The target, a cupin domain protein from Coriobacteriia: MGLRNLPTDVARTLTSLIDDAEPGRISSCSLTRLSDACQITLLSFAAGESVSDEEYPADTMYYLLEGCASITFAQEGRAPVPLAAGEVFLVPAGVRHAVEPAGAIKLLQLSL

The starting design, an 84-residue minibinder: MKKAKMSFKPKSLGPISFIVELKLESAPVLKENFGVEDIDDYEWGIGYPAPNVMVAIPTLGDKRVRLIARVDKDGVAFVDIEEQ

Co-folded model of the target and the binder:
Amino acid sequence: MGLRNLPTDVARTLTSLIDDAEPGRISSCSLTRLSDACQITLLSFAAGESVSDEEYPADTMYYLLEGCASITFAQEGRAPVPLAAGEVFLVPAGVRHAVEPAGAIKLLQLSL
Amino acid sequence: MKKAKMSFKPKSLGPISFIVELKLESAPVLKENFGVEDIDDYEWGIGYPAPNVMVAIPTLGDKRVRLIARVDKDGVAFVDIEEQ
Repeated sequence: MGLRNLPTDVARTLTSLIDDAEPGRISSCSLTRLSDACQITLLSFAAGESVSDEEYPADTMYYLLEGCASITFAQEGRAPVPLAAGEVFLVPAGVRHAVEPAGAIKLLQLSL
Repeated sequence: MKKAKMSFKPKSLGPISFIVELKLESAPVLKENFGVEDIDDYEWGIGYPAPNVMVAIPTLGDKRVRLIARVDKDGVAFVDIEEQ
């Protein structure tokens, strides 16, 4: 298991390591091998894009790097969690959720 | 313009599981036919034009490939792959 696609000569911001997604798209850049158990992924959402019905077998951390978003839950009555740049939120394994941006965002996703 | 086709039966229909399966299942075809040496080096653009259709576009520098995956009634994903 090893980290990939990270600088080894000059320090850079995480946001600079992934391009803004093209309209209508979500872009991803893996910082680990997809065959590894531990997944670390950079994500860029174009304005108007979201993901729903996300559920992972592992605990999943969202660290918002740029923009604003909410995490929403399938559980009836559970309030959305707002997430601003610089903030993190943990979604435990097996919890069905969605990531709802307010415009374009970039985020780091860790599943362990 | 290079083109290829493939198919596979996903073990899971969840959107995240499907994306991961598509990337891993397509890796040999992408390597052999499109010069994609390591799928983990690519930035992948992903879109859902319809509930049973995913578009995936791995990009590295000037190299760009488009995959269109369609899942049929029997749960089989048919994938058309084309160099951009």

The site centred on target I26 and S28, whose backbone paired with the binder's second strand. The binder's first helix lay against target L34, E54 and Y56, and an acidic binder loop met target R4 and R33. All structures and binding outcomes here were computed, and none was measured.

Trial 1 made the loop edits D38N and D40N. D38 had formed a salt bridge with target R4, while D40 had touched target R4 and R33 and hydrogen-bonded to target N5 and L34. The variant was predicted to lose much of its affinity. It could not be placed reliably, but removing negative charge beside arginines was a plausible cause.

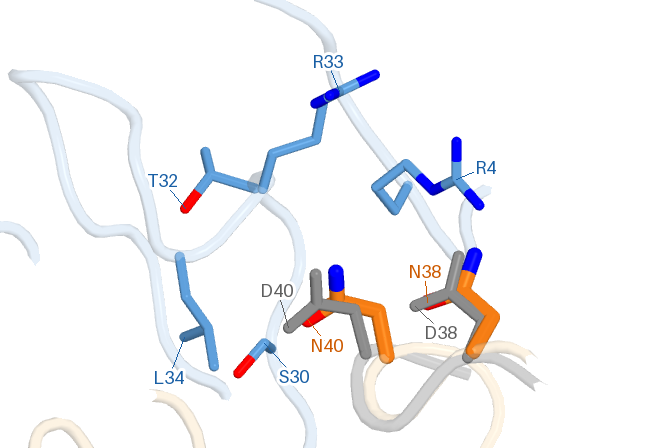
D38N and D40N near target R4 and R33, with old side chains gray, new ones orange and target residues blue. These views use one predicted model apiece and draw its polar contacts as dashes; the text counts only contacts that most of the models share.

Trial 2 combined I46S and R64Y. I46 had paired with the backbone of target I26, and loop residue R64 had formed a salt bridge with target E22. This form was expected to grip far less tightly than the start, and its position was uncertain. Serine favors strands less than isoleucine does, although either edit could have been responsible.

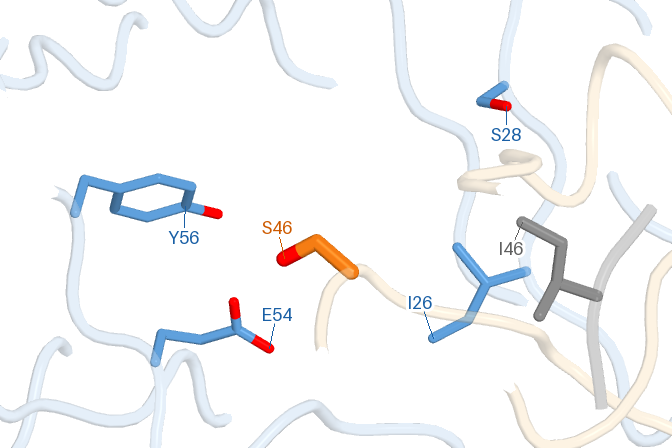
I46S, laid onto the earlier design's pose, near target I26 and S28.

Trial 3 paired I16L with D40E. In the helix, I16 had rested on target E54 and Y56; D40 had lain against target R4 and R33. The variant was a better predicted binder and became the best design so far. L16 reached target L43 and V51, and E40 added packing against target L34, although binder D38 and R64 lost their salt bridges. Leucine may have fitted the hydrophobic patch better, but neither edit was tested alone.

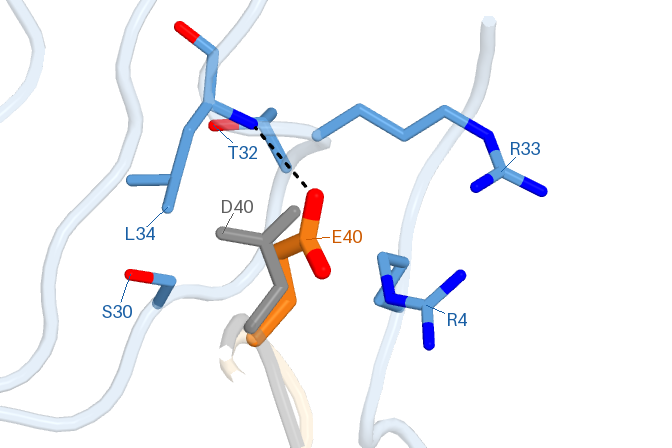
D40E near target R4, R33 and L34.

Trial 4 made the helix edit I19F, where isoleucine had only grazed target S28. The edit strengthened predicted binding and was kept. The ring settled against that serine, probably filling space well enough to outweigh hydrogen bonds lost elsewhere.

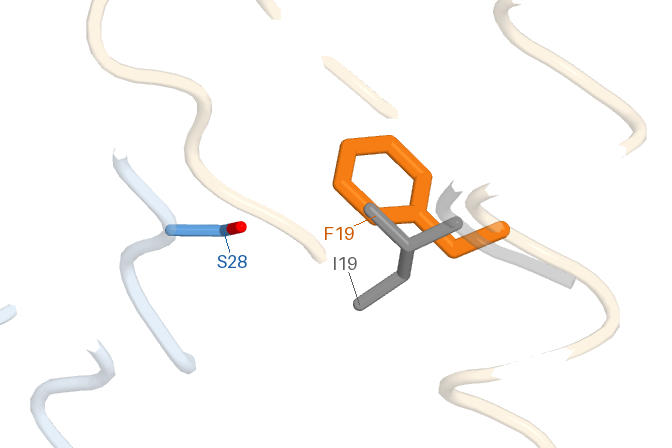
I19F beside target S28.

Trial 5 introduced G14R and I46F. Loop residue G14 had hydrogen-bonded to the backbone of target D53, and I46 had paired with and leaned on target I26. The modelled binder held on about as tightly as the best design so far, and neither edit was kept. F46 preserved the strand contacts. R14 traded the backbone bond for salt bridges to target D53 and E55 but approached target R96, so gains and losses may have cancelled.

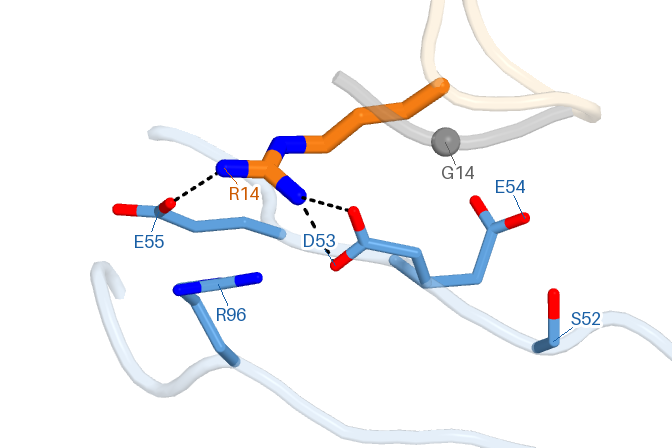
G14R among target D53, E55 and R96.

Trial 6 made I39V and E40D. Both old residues had touched target L34, and E40 also target R4, N5 and R33. The pair made computed binding stronger and was carried forward. V39 drew back from target L34, D40 regained a hydrogen bond to that residue's backbone, and binder D38 recovered its salt bridge. The shorter side chains perhaps seated the loop better.

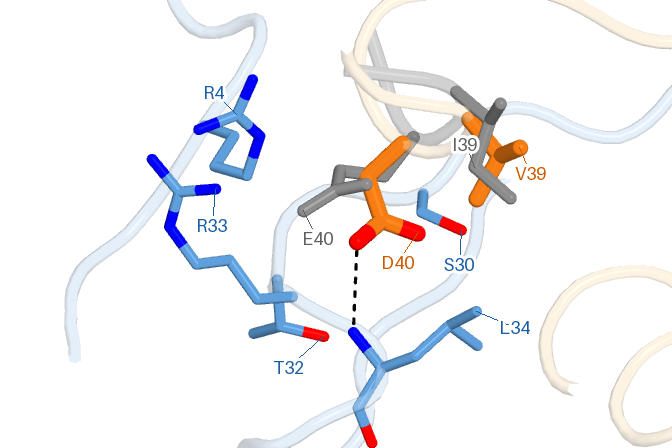
I39V and E40D near target R4, R33 and L34.

Trial 7 altered the helix with P15L and L16H. P15 had touched target V51, and L16 target L43, V51 and E54. The variant was predicted to lose affinity and was dropped. L15 retained its packing, while H16 hydrogen-bonded to target S28 but left target V51. A polar ring may have suited this hydrophobic patch poorly, though losing proline could also have mattered.

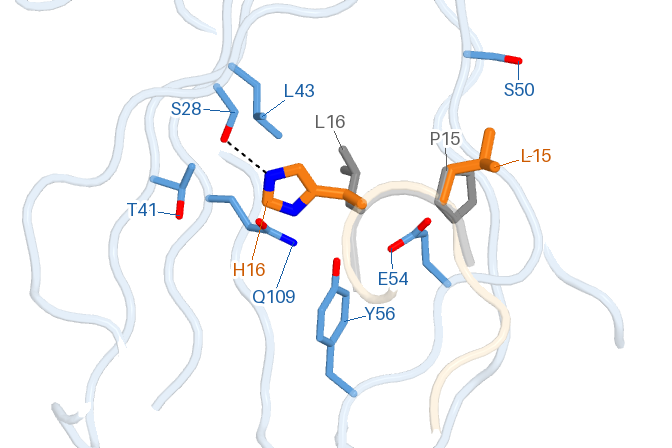
P15L and L16H near target S28, L43 and E54.

Trial 8 combined P15Y and D41W, replacing the proline on target V51 and an aspartate salt-bridged to target R4. This form gripped less tightly in the prediction and was set aside. Y15 added backbone hydrogen bonds to target S52 and E54, whereas W41 merely lay against the arginine. The lost charge pair was a possible cause.

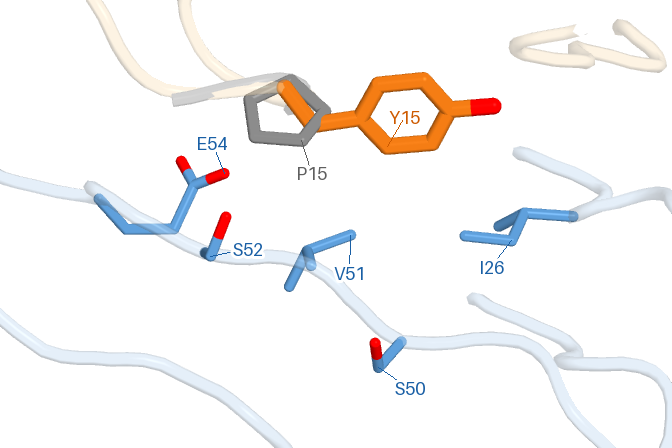
P15Y near target V51, S52 and E54.

Trial 9 made E43F and I46E. Loop residue E43 had touched target S27 and hydrogen-bonded to the backbone of target D19; I46 had lain on target I26. The variant was a far worse predicted binder than the best design so far. F43 lost the hydrogen bond and touched target I18, while E46 kept the strand pairing. Either the missing bond or a charge beside a hydrophobic residue could have been costly.

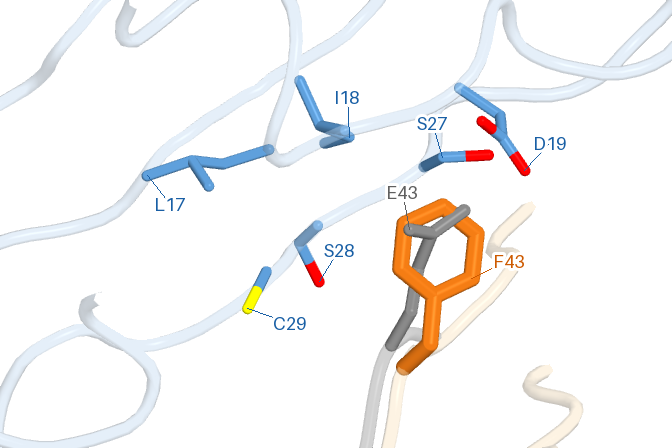
E43F near target I18, D19 and S27.

Trial 10 paired L13D with I46K. Loop residue L13 had brushed target D53 and R96, and I46 had rested on target I26. The edits greatly weakened predicted binding. D13 found no lasting contact, and K46 stayed paired, but binder D40 and E43 lost some packing. Lysine may have been a poor substitute for a hydrophobic strand residue.

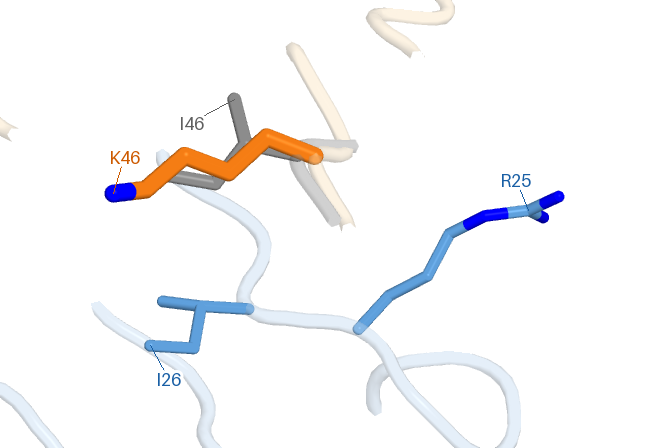
I46K beside target R25 and I26.

Trial 11 introduced L16I and E43K. L16 had touched target L43, V51 and E54, and E43 target D19 and S27. Afterwards the binder was expected to hold on more loosely than the best design so far. I16 fell short of target L43, and K43 exchanged the glutamate's contacts for target C29. Either loss might have contributed.

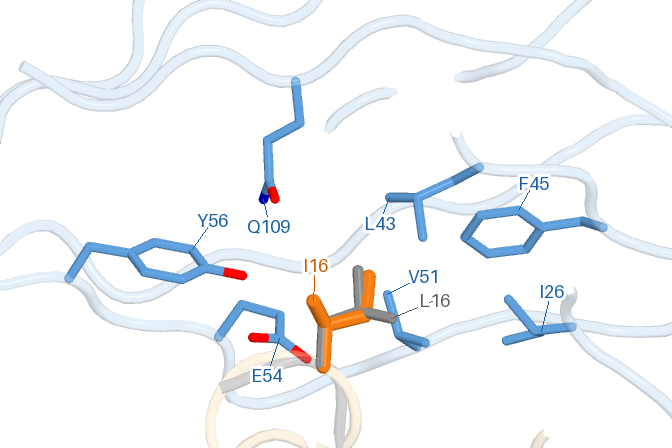
L16I near target L43, V51 and E54.

Trial 12 made L16V and I46K, changing the leucine on target L43, V51 and E54 and the isoleucine paired with target I26. The edits made modelled binding far weaker. The binder shifted, with V16 touching only target E54 and K46 leaving its strand partner for target E49. Two anchors appeared to have loosened together.

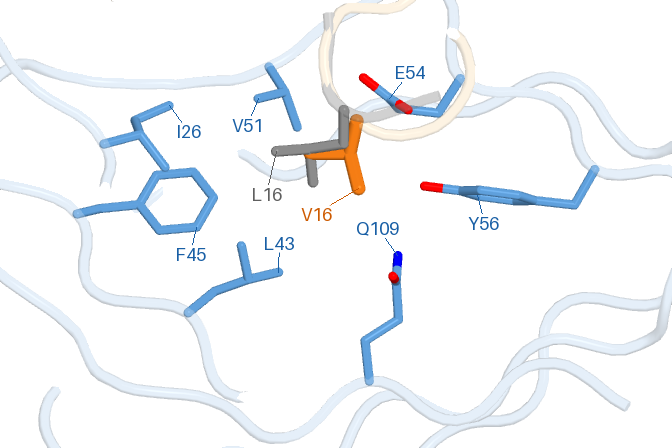
L16V near target L43, V51 and E54.

Trial 13 combined G14Y and E43L, whose old residues had hydrogen-bonded to the backbones of target D53 and D19, respectively. The variant was predicted to lose a great deal of affinity. Y14 spread over target D53, E54, E55 and R96, and L43 of the binder touched target I18. This apparently could not make up for both original bonds and some lost helix contacts.

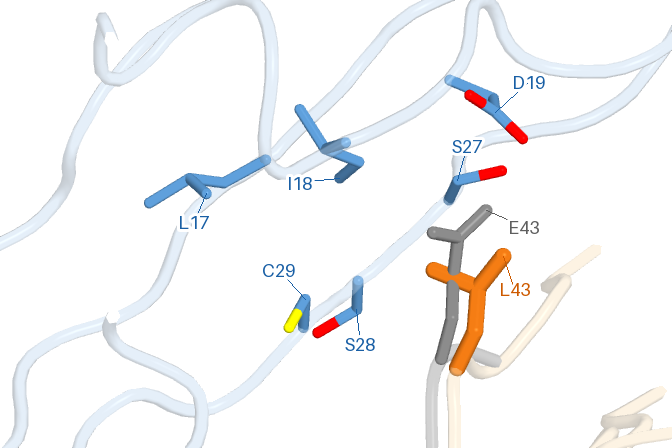
E43L near target I18 and D19.

Trial 14 made L13H and I46Q. L13 had skimmed target D53 and R96, and I46 had sat against target I26. This form was computed to grip far less tightly. H13 remained marginal and Q46 kept the strand contacts, so the contacts did not explain the result. It did fit a pattern, since every variant with a polar residue at binder position 46 had fared badly.

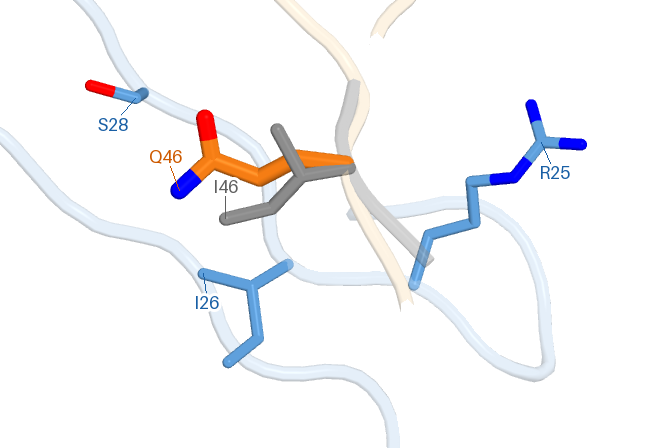
I46Q near target R25, I26 and S28.

Trial 15 paired D40N with Y42A. D40 had engaged target R4, N5, R33 and L34, while Y42 had scarcely reached target S28. The variant was predicted to be about as good a binder as the best design so far and was not adopted. N40 left the arginines and hydrogen-bonded to target S30 and T32, perhaps compensating for contacts lost there and at binder E43.

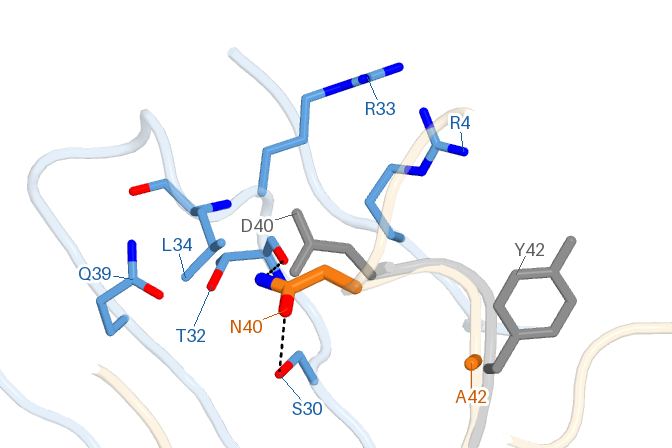
D40N and Y42A near target S30, T32 and L34.

Trial 16 tested E43K alone. The glutamate had hydrogen-bonded to the backbone of target D19, close to that residue's negative charge. The edit weakened predicted binding. K43 touched only target C29 and formed no salt bridge, suggesting that reversing a charge offered little when the new side chain did not meet the opposite one.

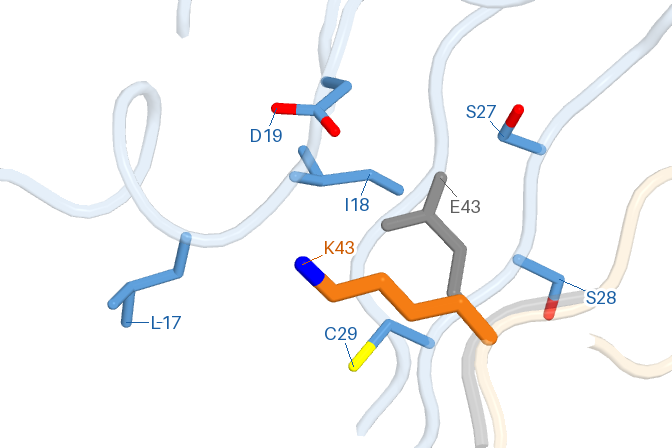
E43K near target D19, S27 and C29.

Trial 17 introduced V20Y and Y48F. Helix residue V20 had lightly touched target L34, and loop residue Y48 had made no consistent contact. The binder was predicted to hold on more tightly than the best design so far, and both edits were kept. Y20 lay against target T41 and Y56 and hydrogen-bonded to target Q109, while F48 met target I26. Either ring may have helped by extending the interface.

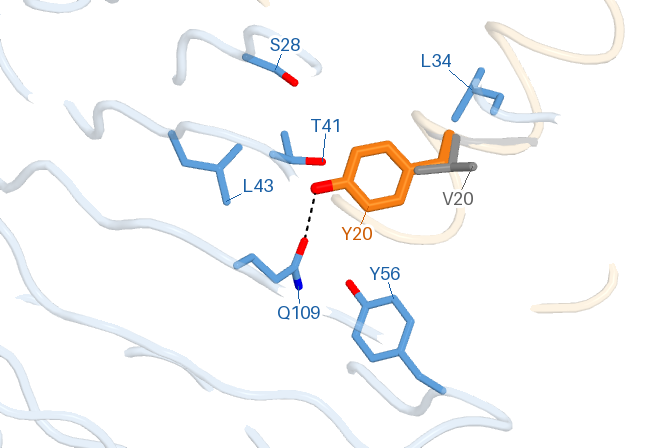
V20Y near target T41, Y56 and Q109.

The best design overall carried I16L, I19F, V20Y, I39V and Y48F, and was predicted to bind far better than the start: MKKAKMSFKPKSLGPLSFFYELKLESAPVLKENFGVEDVDDYEWGIGFPAPNVMVAIPTLGDKRVRLIARVDKDGVAFVDIEEQ

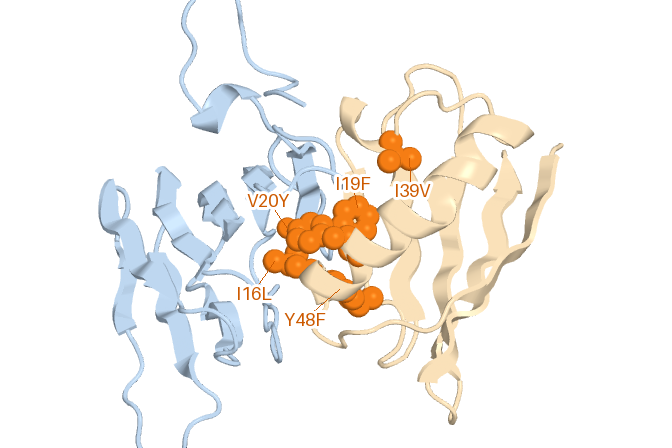
The final complex, with the target pale blue, the binder pale orange and side chains that differ from the start as orange spheres.

The predictions favored a binder whose W44 and I46 paired with the backbone of target S28 and I26, with a hydrophobic side chain at binder position 46 and phenylalanine nearby at 48. In the helix, they favored leucine at 16 to reach target L43 and V51, phenylalanine at 19 over target S28, and tyrosine at 20 toward target Y56 and Q109. In the loop, they favored aspartates at 38, 40 and 41 facing target R4 and R33, although asparagine at 40 was tolerated in one pairing, and glutamate at 43. Only the preferences at 19 and 43 were tested by single edits. The changes to avoid were those that accompanied weaker predicted binding: a polar or charged residue at 46, histidine or a beta-branched residue at 16, a bulky replacement for P15, lysine or a hydrophobic residue at 43, and removal of the acids that formed salt bridges with target R4.